The target was a VOC domain-containing protein from an unclassified Candidatus Epulonipiscium, and the sequence used may be just one domain of it. The site was a stretch of strands and neighbouring loops, with a mix of aromatic, polar and charged side chains.

Here is the target sequence: MLDHINLVVPNLEEAEKFYVGVLGFTISGDFMTPNNVRYLFVTKDGVTYEMVENKDLKVAKVGHIAIRSTDIESDYKELEAKGAKMQGPIGQADFIFNGVRFFFIEAPNGESVEYIQLL

The starting binder was this nanobody of 123 residues: QVQLQESGGGLVQAGDSLRLSCAASGRTFSINAMGWFRQAPGKEREFVAASDGKTYYADSVKGRFTISRNNAKNTVYLQMNSLKPEDTAVYYCVAAINFNIFFEFYRAFYDYWGQGTQVTVSS

In silico complex, binder last:
């Protein structure tokens, strides 16, 4: 099940105005890391964008897709055993919702795929 | 746009020390962290160390490697002590615009990468 699409945008305020004000998305989360990076979640009809800002971009890009996991330890072991290119260990972040556990893999064409478990 | 240039790699024996340097040029004012990844033969790139003012290390290098920065020169250093054969890798300088302390291990969150410098540690 798809959890979200990470969308990296040059201007997060403009993206918010467009997705919420023009496309009718609803803000489903708005979080700040301890070092002041904003993570804005917008949702419409089961589609969620996790938006973050990178002012050096000329054009927005998809950073990664995220797959919802119900047992992230089991998913990690299974993917590792299948030879997936693990980007690192299972991490945890407490600034999003009630906390999340996650890991990333690199697909054969270079894109990043996240597995995320909501706590 | 930012360019990163590594230097200081080489061939050393186990137990030796090396110091890597990385100079950043271009639009460096937007960078809020610099660091190092490494890639051993046949392995994936892995996190080594990063600094956003505070320092972060992979467990495998804690106590042996030290990251430092000279902000006036836009330069980051990696002091590598007590080198082991398993430290043999290409070392990449990295920089991030929106560094997030929960994601320091993941190469996808670093916006700029250097060309790499080879470090070889013989037994």
């Amino acid at each position: 099940m798809l959890d979200h699409i990470n969308l990296v945008v040059p201007n997060l305020e403009e993206a918010e105005k467009f997705y919420v004000g023009v496309l009718g998305f609803t803000i489903s989360g708005d979080f700040m890391t301890p070092n002041n990076v904003r993570y804005l979640f917008v949702t419409k009809d089961g589609v969620t964008y996790e938006m973050v800002e990178n002012k050096d971009l000329k054009v927005a890009k998809v950073g990664h897709i995220a797959i919802r996991s119900t047992d992230i330890e089991s998913d990690y072991k299974e993917l590792e055993a299948k030879g997936a290119k693990m980007q690192g260990p299972i991490g945890q972040a407490d600034f999003i919702f009630n906390g999340v556990r996650f890991f990333f893999i690199e697909a054969p064409n270079g894109e990043s795929v996240e597995y995320i478990q909501l706590l | 746009q930012v360019q990163l240039q590594e230097s200081g790699g080489g061939l050393v024996q186990a137990g030796d020390s090396l110091r890597l340097s990385c100079a950043a040029s271009g639009r460096t004012f937007s960078i809020n962290a610099m660091g190092w990844f490494r890639q051993a033969p046949g392995k994936e790139r892995e996190f080594v160390a990063a600094s956003d003012g505070k320092t972060y290390y992979a467990d495998s290098v804690k106590g042996r490697f030290t990251i430092s920065r000279n902000n006036a020169k836009n330069t980051v250093y990696l002091q590598m002590n007590s080198l082991k054969p398993e430290d043999t890798a290409v070392y990449y300088c990295v920089a991030a615009i929106n560094f997030n302390i929960f994601f320091e291990f993941y190469r996808a969150f670093y916006d700029y990468w250097g060309q790499g410098t080879q470090v070889t540690v013989s037994s």

Residues are numbered sequentially along each chain, not by an antibody scheme. Every structure and every change in binding was predicted by computer, and nothing was measured at the bench. A script chose the replacements, making each step on the best design so far, which we'll call the current lead. At the outset that was the starting nanobody, which could not be placed on the target with confidence.

The first step replaced F with P at position 99, in the binder's CDR3 loop, and predicted affinity was lower. Proline restricts the backbone and removes its amide hydrogen, but with neither design reliably positioned, there were no contacts to explain the result.

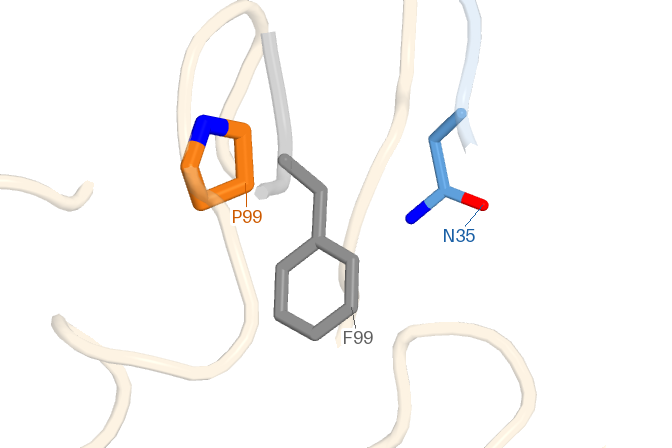
F to P at position 99 near target N35, with the old side chain in gray, the new one in orange and the target's residues in blue. The close-ups each come from a single predicted structure, whose polar contacts are dashed; the text counts only contacts that most of the models share.

Step two combined F to L at position 102, Y to R at position 106 and R to E at position 107. Together they lowered predicted affinity. The loop lost aromatic rings and had its charges rearranged, but its placement remained uncertain, and no single replacement could be blamed.

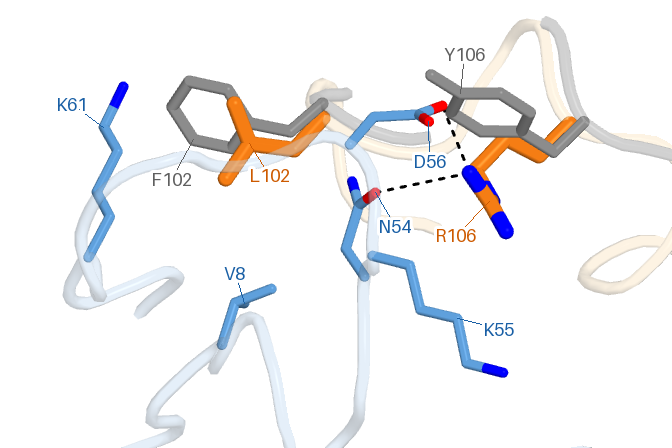
Y to R at position 106 and F to L at position 102, with the old binder laid onto the new pose, near target V8, N54, K55, D56 and K61.

With Y to N at position 112, in step three, predicted affinity was again lower. A large ring at the end of CDR3 gave way to a small amide, though there was no trustworthy complex to show what either touched.

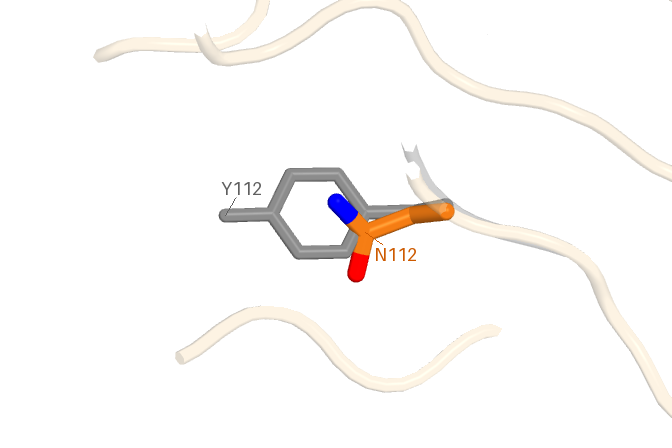
Y to N at position 112, with the old binder laid onto the new pose and no target residue close enough to draw.

Step four brought Y to R at position 106, R to S at position 107 and D to S at position 111, and predicted affinity fell. The loop became more positive and less aromatic. How it met the target was still unresolved, so the cause stayed open.

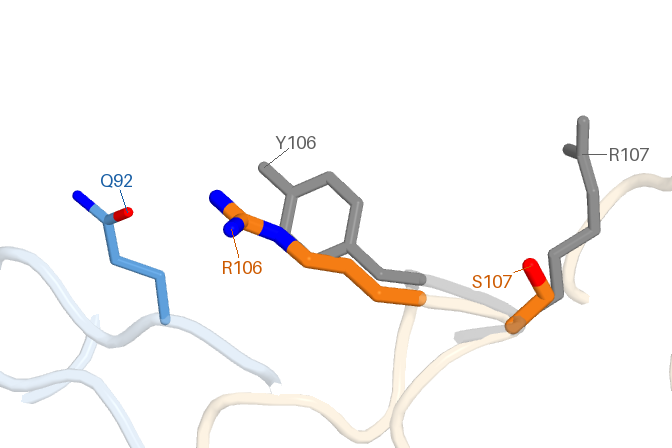
Y to R at position 106 and R to S at position 107 near target Q92, with the old binder laid onto the new pose.

In step five, F to V at position 102 gave lower predicted affinity. Valine kept the position hydrophobic while offering less surface, which may have mattered, but no dependable contacts were available to check that idea.

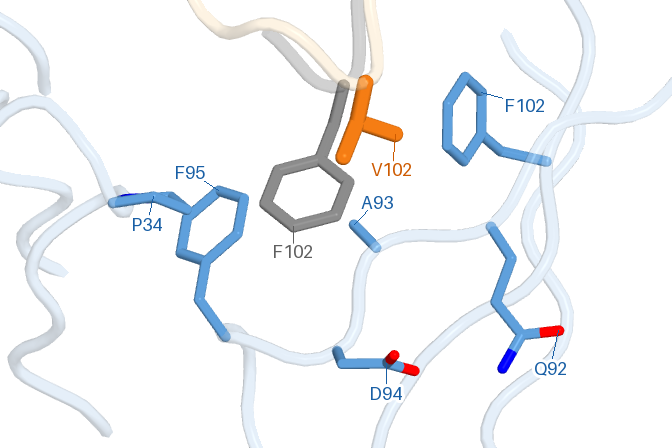
F to V at position 102, with target P34, Q92, A93, D94, F95 and F102.

Step six was F to N at position 99, and predicted affinity came out lower. This exchanged a hydrophobic ring for a polar group. The binder still had no convincing position on the target, and the starting sequence remained the current lead.

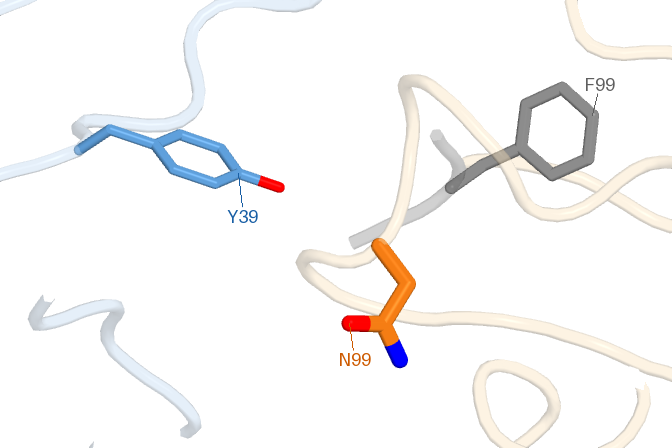
F to N at position 99 near target Y39, with the old binder laid onto the new pose.

Step seven, I to V at position 97, raised predicted affinity. Now the binder could be placed with confidence, and its V97 rested against target N54. Valine is only a methylene group smaller than isoleucine, so perhaps the shorter branch let the loop settle, although there were no earlier contacts to compare. This variant became the current lead.

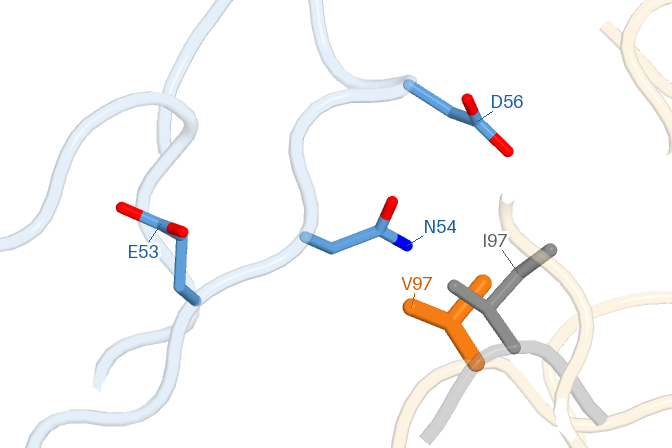
I to V at position 97, with target E53, N54 and D56.

For F to Y at position 102, step eight, predicted affinity was about the same. Either ring lay against target P34, A93 and F95, a hydrophobic patch that seemed to tolerate the added hydroxyl. A salt bridge also appeared between the binder's framework residue R45 and target E106, without evident benefit. The replacement was not kept.

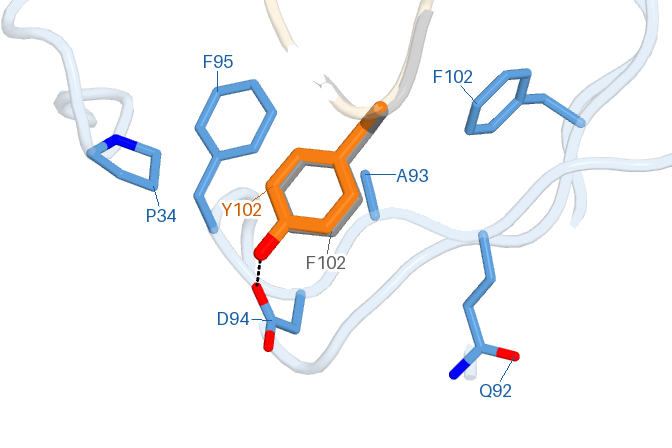
F to Y at position 102, with target P34, Q92, A93, D94, F95 and F102.

Step nine replaced A with S at position 108, and predicted affinity was higher. Alanine had used its backbone to hydrogen-bond to target Q87. Serine preserved that bond and added side-chain hydrogen bonds to target Q87 and S112. A small hydroxyl probably suited this spot because it reached polar partners while needing little extra room. It was carried forward.

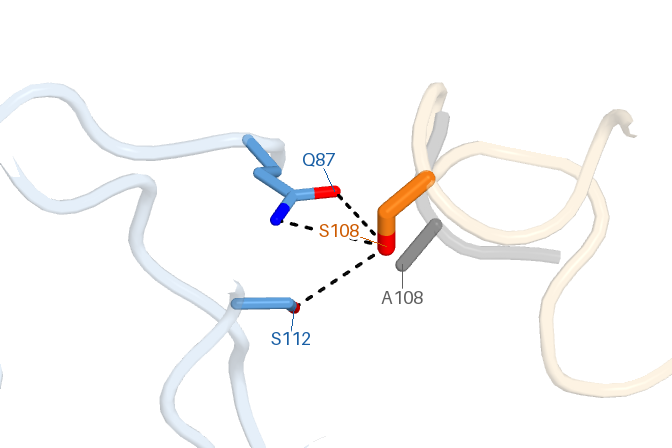
A to S at position 108, with target Q87 and S112.

Next door, step ten made R to F at position 107, and predicted affinity rose. Arginine had leaned on target Q87 and formed a salt bridge with target E106. Phenylalanine gave up the charge pair, lay against both residues and gained a backbone hydrogen bond to Q87. Elsewhere, binder N100 lost touch with target F95. The ring's fit and the new backbone bond apparently outweighed those losses, so a salt bridge need not be a position's best option. F107 joined the current lead.

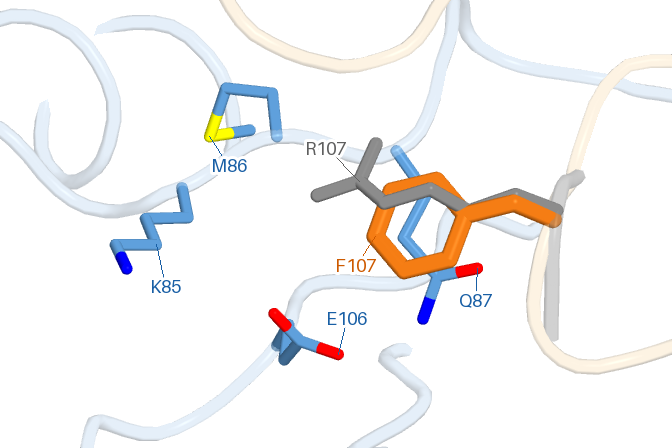
R to F at position 107, with target K85, M86, Q87 and E106.

In step eleven, F to L at position 99 lowered predicted affinity. Both residues hydrogen-bonded to target N35 through the backbone, so the local contact did not explain it. Farther away, binder V97 gained contact with target D56, while binder F109 came away from target H64. That loss may have been the cost, and the current lead stood.

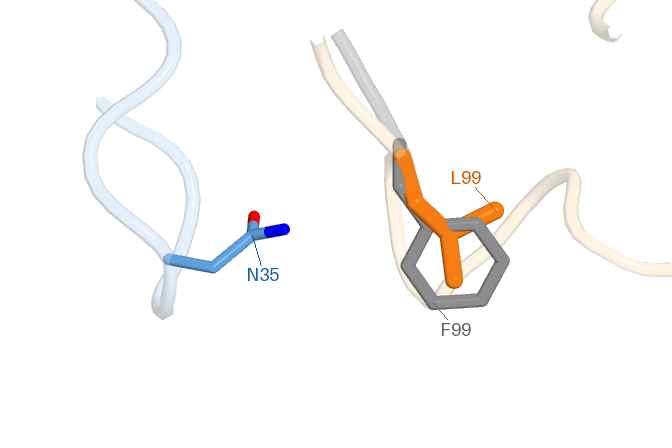
F to L at position 99, beside target N35.

Step twelve combined N to S at position 100, S to R at position 108 and F to R at position 109. Predicted affinity was far lower. In the current lead, N100 hydrogen-bonded to target Y39, S108 bonded to target Q87 and S112, and F109 sat against target H64 and F104. The variant could no longer be placed reliably. Long, charged arginines plausibly suited neither the small polar site nor the aromatic one, but the three effects could not be separated.

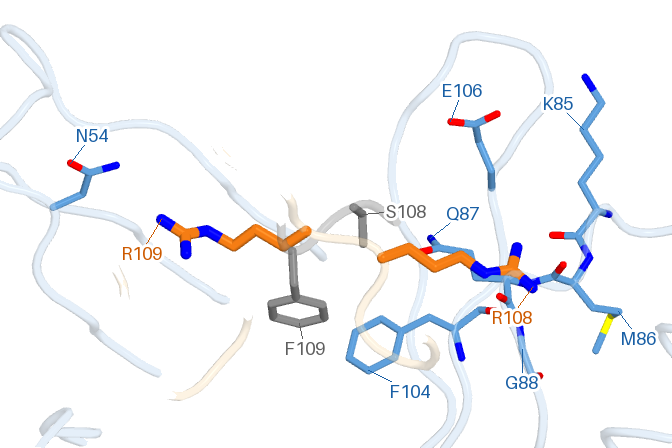
F to R at position 109 and S to R at position 108, with the variant laid onto the earlier design's pose, near target residues including Q87, F104 and E106.

F to Y at position 105, step thirteen, left predicted affinity essentially unchanged. Both rings rested on target P89. Aromatic faces often pair well with proline, and the hydroxyl found no new partner, so it seemed to add nothing. The current lead kept its phenylalanine.

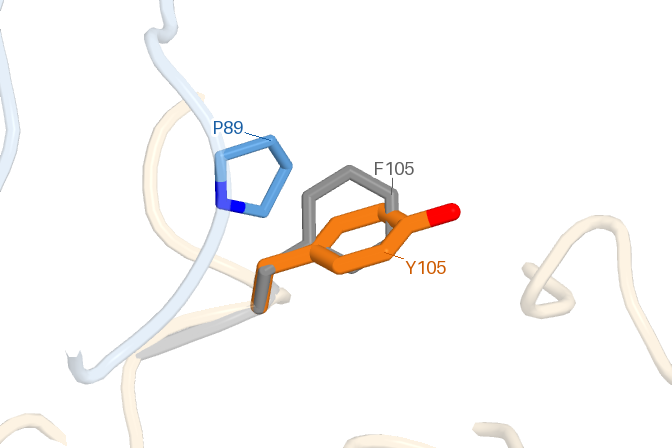
F to Y at position 105, beside target P89.

Step fourteen made F to L at position 99, F to Y at position 102 and E to K at position 104, and the result was higher predicted affinity. Locally, little changed. L99 kept the backbone bond to target N35, Y102 stayed against target P34, A93 and F95, and neither residue at binder position 104 had a lasting contact with the target. The gains lay nearby: binder V97 reached target D56, binder N100 met target T33, and the backbone of binder I101 hydrogen-bonded to target N35.

Remember that the leucine alone had lowered predicted affinity, and the tyrosine alone, on an earlier lead, had made little difference. The lysine, or the combination, may have adjusted how the loop sat, but lysine was never tried by itself. All three replacements were carried forward.

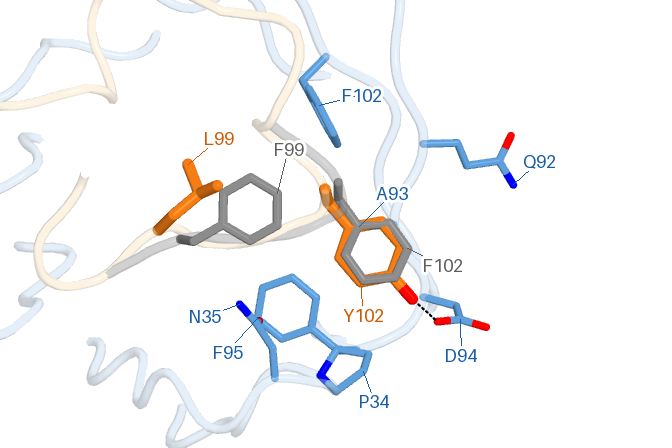
F to Y at position 102 and F to L at position 99, with target residues including P34, N35, A93 and F95.

After S to Y at position 108, in step fifteen, predicted affinity dropped sharply. Tyrosine touched target G63 and S112 and hydrogen-bonded to the G63 backbone, but serine's bonds to target Q87 and S112 were gone. Its neighbours suffered too. Binder Y106 lost contact with target F103, and binder F107 lost both its backbone bond to target Q87 and its contact with target E106. The ring was probably too bulky to let this stretch of loop lie close, and serine stayed.

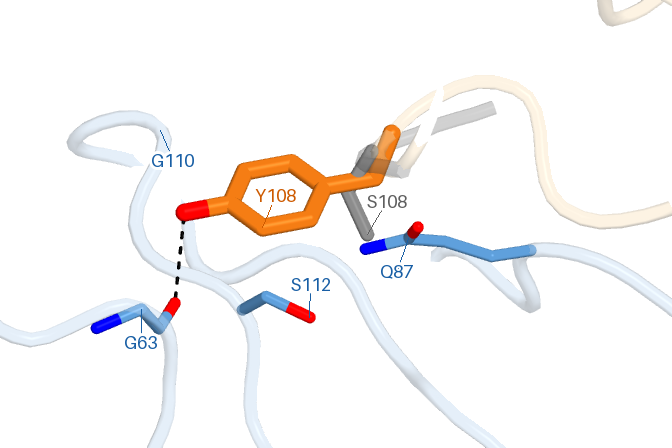
S to Y at position 108, with target G63, Q87, G110 and S112.

Step sixteen, F to W at position 109, gave lower predicted affinity. Tryptophan met the same target residues as phenylalanine, H64 and F104, but the backbone bond from binder I101 to target N35 disappeared. The larger ring may have nudged the loop enough to disturb a contact several residues away. It was not retained.

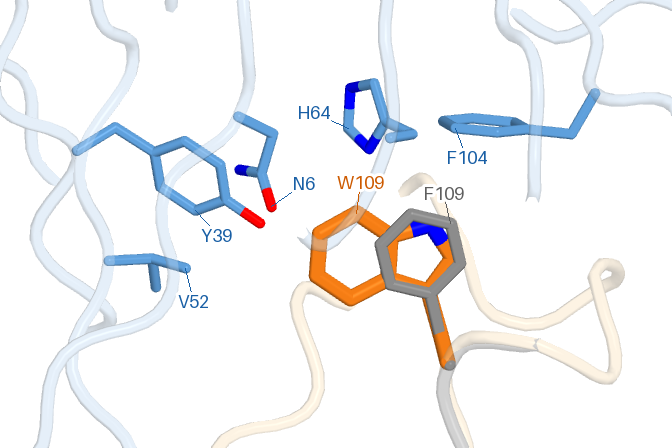
F to W at position 109, with target N6, Y39, V52, H64 and F104.

Step seventeen replaced F with S at position 105, and predicted affinity was much lower. The ring's contact with target P89 vanished, and serine only grazed target Q87. Also lost were the salt bridge from binder E44 to target K85 and the backbone bonds from binder I101 and F107 to target N35 and Q87, respectively. Since tyrosine had been tolerated here, an aromatic ring on that proline likely helped steady the wider interface. The current lead was unchanged.

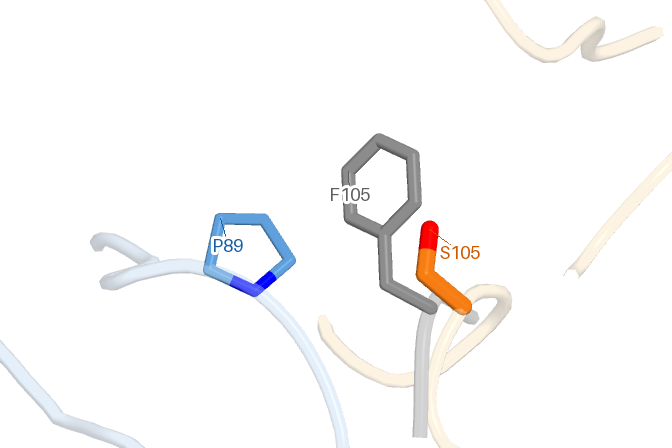
F to S at position 105, beside target P89.

In step eighteen, Y to S at position 106 brought a large fall in predicted affinity. Tyrosine had nestled among target Q87, G88, F102, F103 and F104, and hydrogen-bonded to the backbone of target P89, G91 and F102. Serine merely brushed target Q87 and F104, and the backbone bonds from binder I101 and F107 were lost again. Both side chains carry a hydroxyl, but serine presumably could neither fill the space nor reach those backbone groups. Tyrosine stayed.

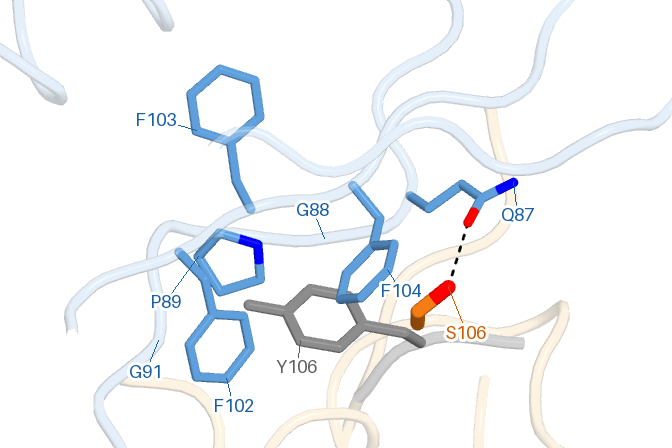
Y to S at position 106, with target Q87, G88, P89, G91, F102, F103 and F104.

So the best design overall was the one from step fourteen. It carried I to V at position 97, F to L at position 99, F to Y at position 102, E to K at position 104, R to F at position 107 and A to S at position 108, all in CDR3. Its predicted affinity was far higher than that of the starting nanobody, and its interface was modelled with confidence.

Here is its sequence: QVQLQESGGGLVQAGDSLRLSCAASGRTFSINAMGWFRQAPGKEREFVAASDGKTYYADSVKGRFTISRNNAKNTVYLQMNSLKPEDTAVYYCVAAVNLNIYFKFYFSFYDYWGQGTQVTVSS

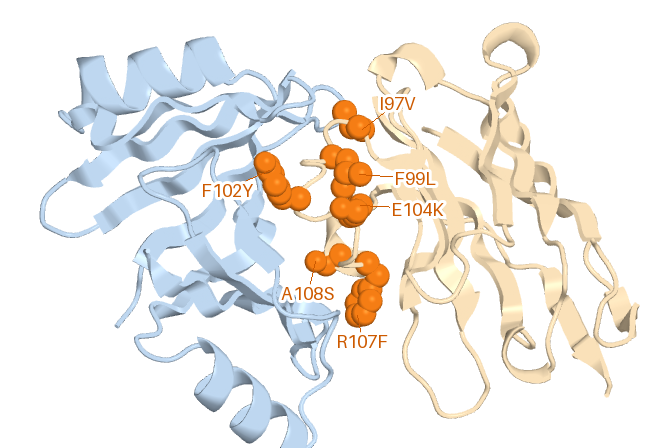
The whole final complex, with the target in pale blue, the binder in pale orange and the side chains that differ from the start as orange spheres.

What, then, did this target want from a binder? The predictions favored a CDR3 rich in aromatic rings and held by hydrogen bonds. They favored tyrosine at binder position 106, where it could meet both the target's phenylalanines and its backbone, and either phenylalanine or tyrosine at 105, against target P89. Either ring also served at 102, on the patch formed by target P34, A93 and F95. Phenylalanine was preferred to arginine at 107 and to tryptophan at 109. Between them, position 108 did best with a small, polar serine bonded to target Q87 and S112, while at 97 valine was preferred to isoleucine.

Other contacts supported the modelled interface without being tested individually. Binder F103 lay against target Y39, F102 and F104, binder N100 bonded to target Y39, and the loop's backbone at 99 and 101 held target N35. Binder S30, D52, D111 and Y112 added hydrogen bonds, and framework E44 and R45 paired with target K85 and E106.

The predictions argued against shrinking the rings at 105 or 106 to serine, crowding position 108, or putting arginines at 108 and 109 as step twelve did. Above all, they favored side chains that fitted their own patch while leaving the loop's backbone within reach of target N35 and Q87.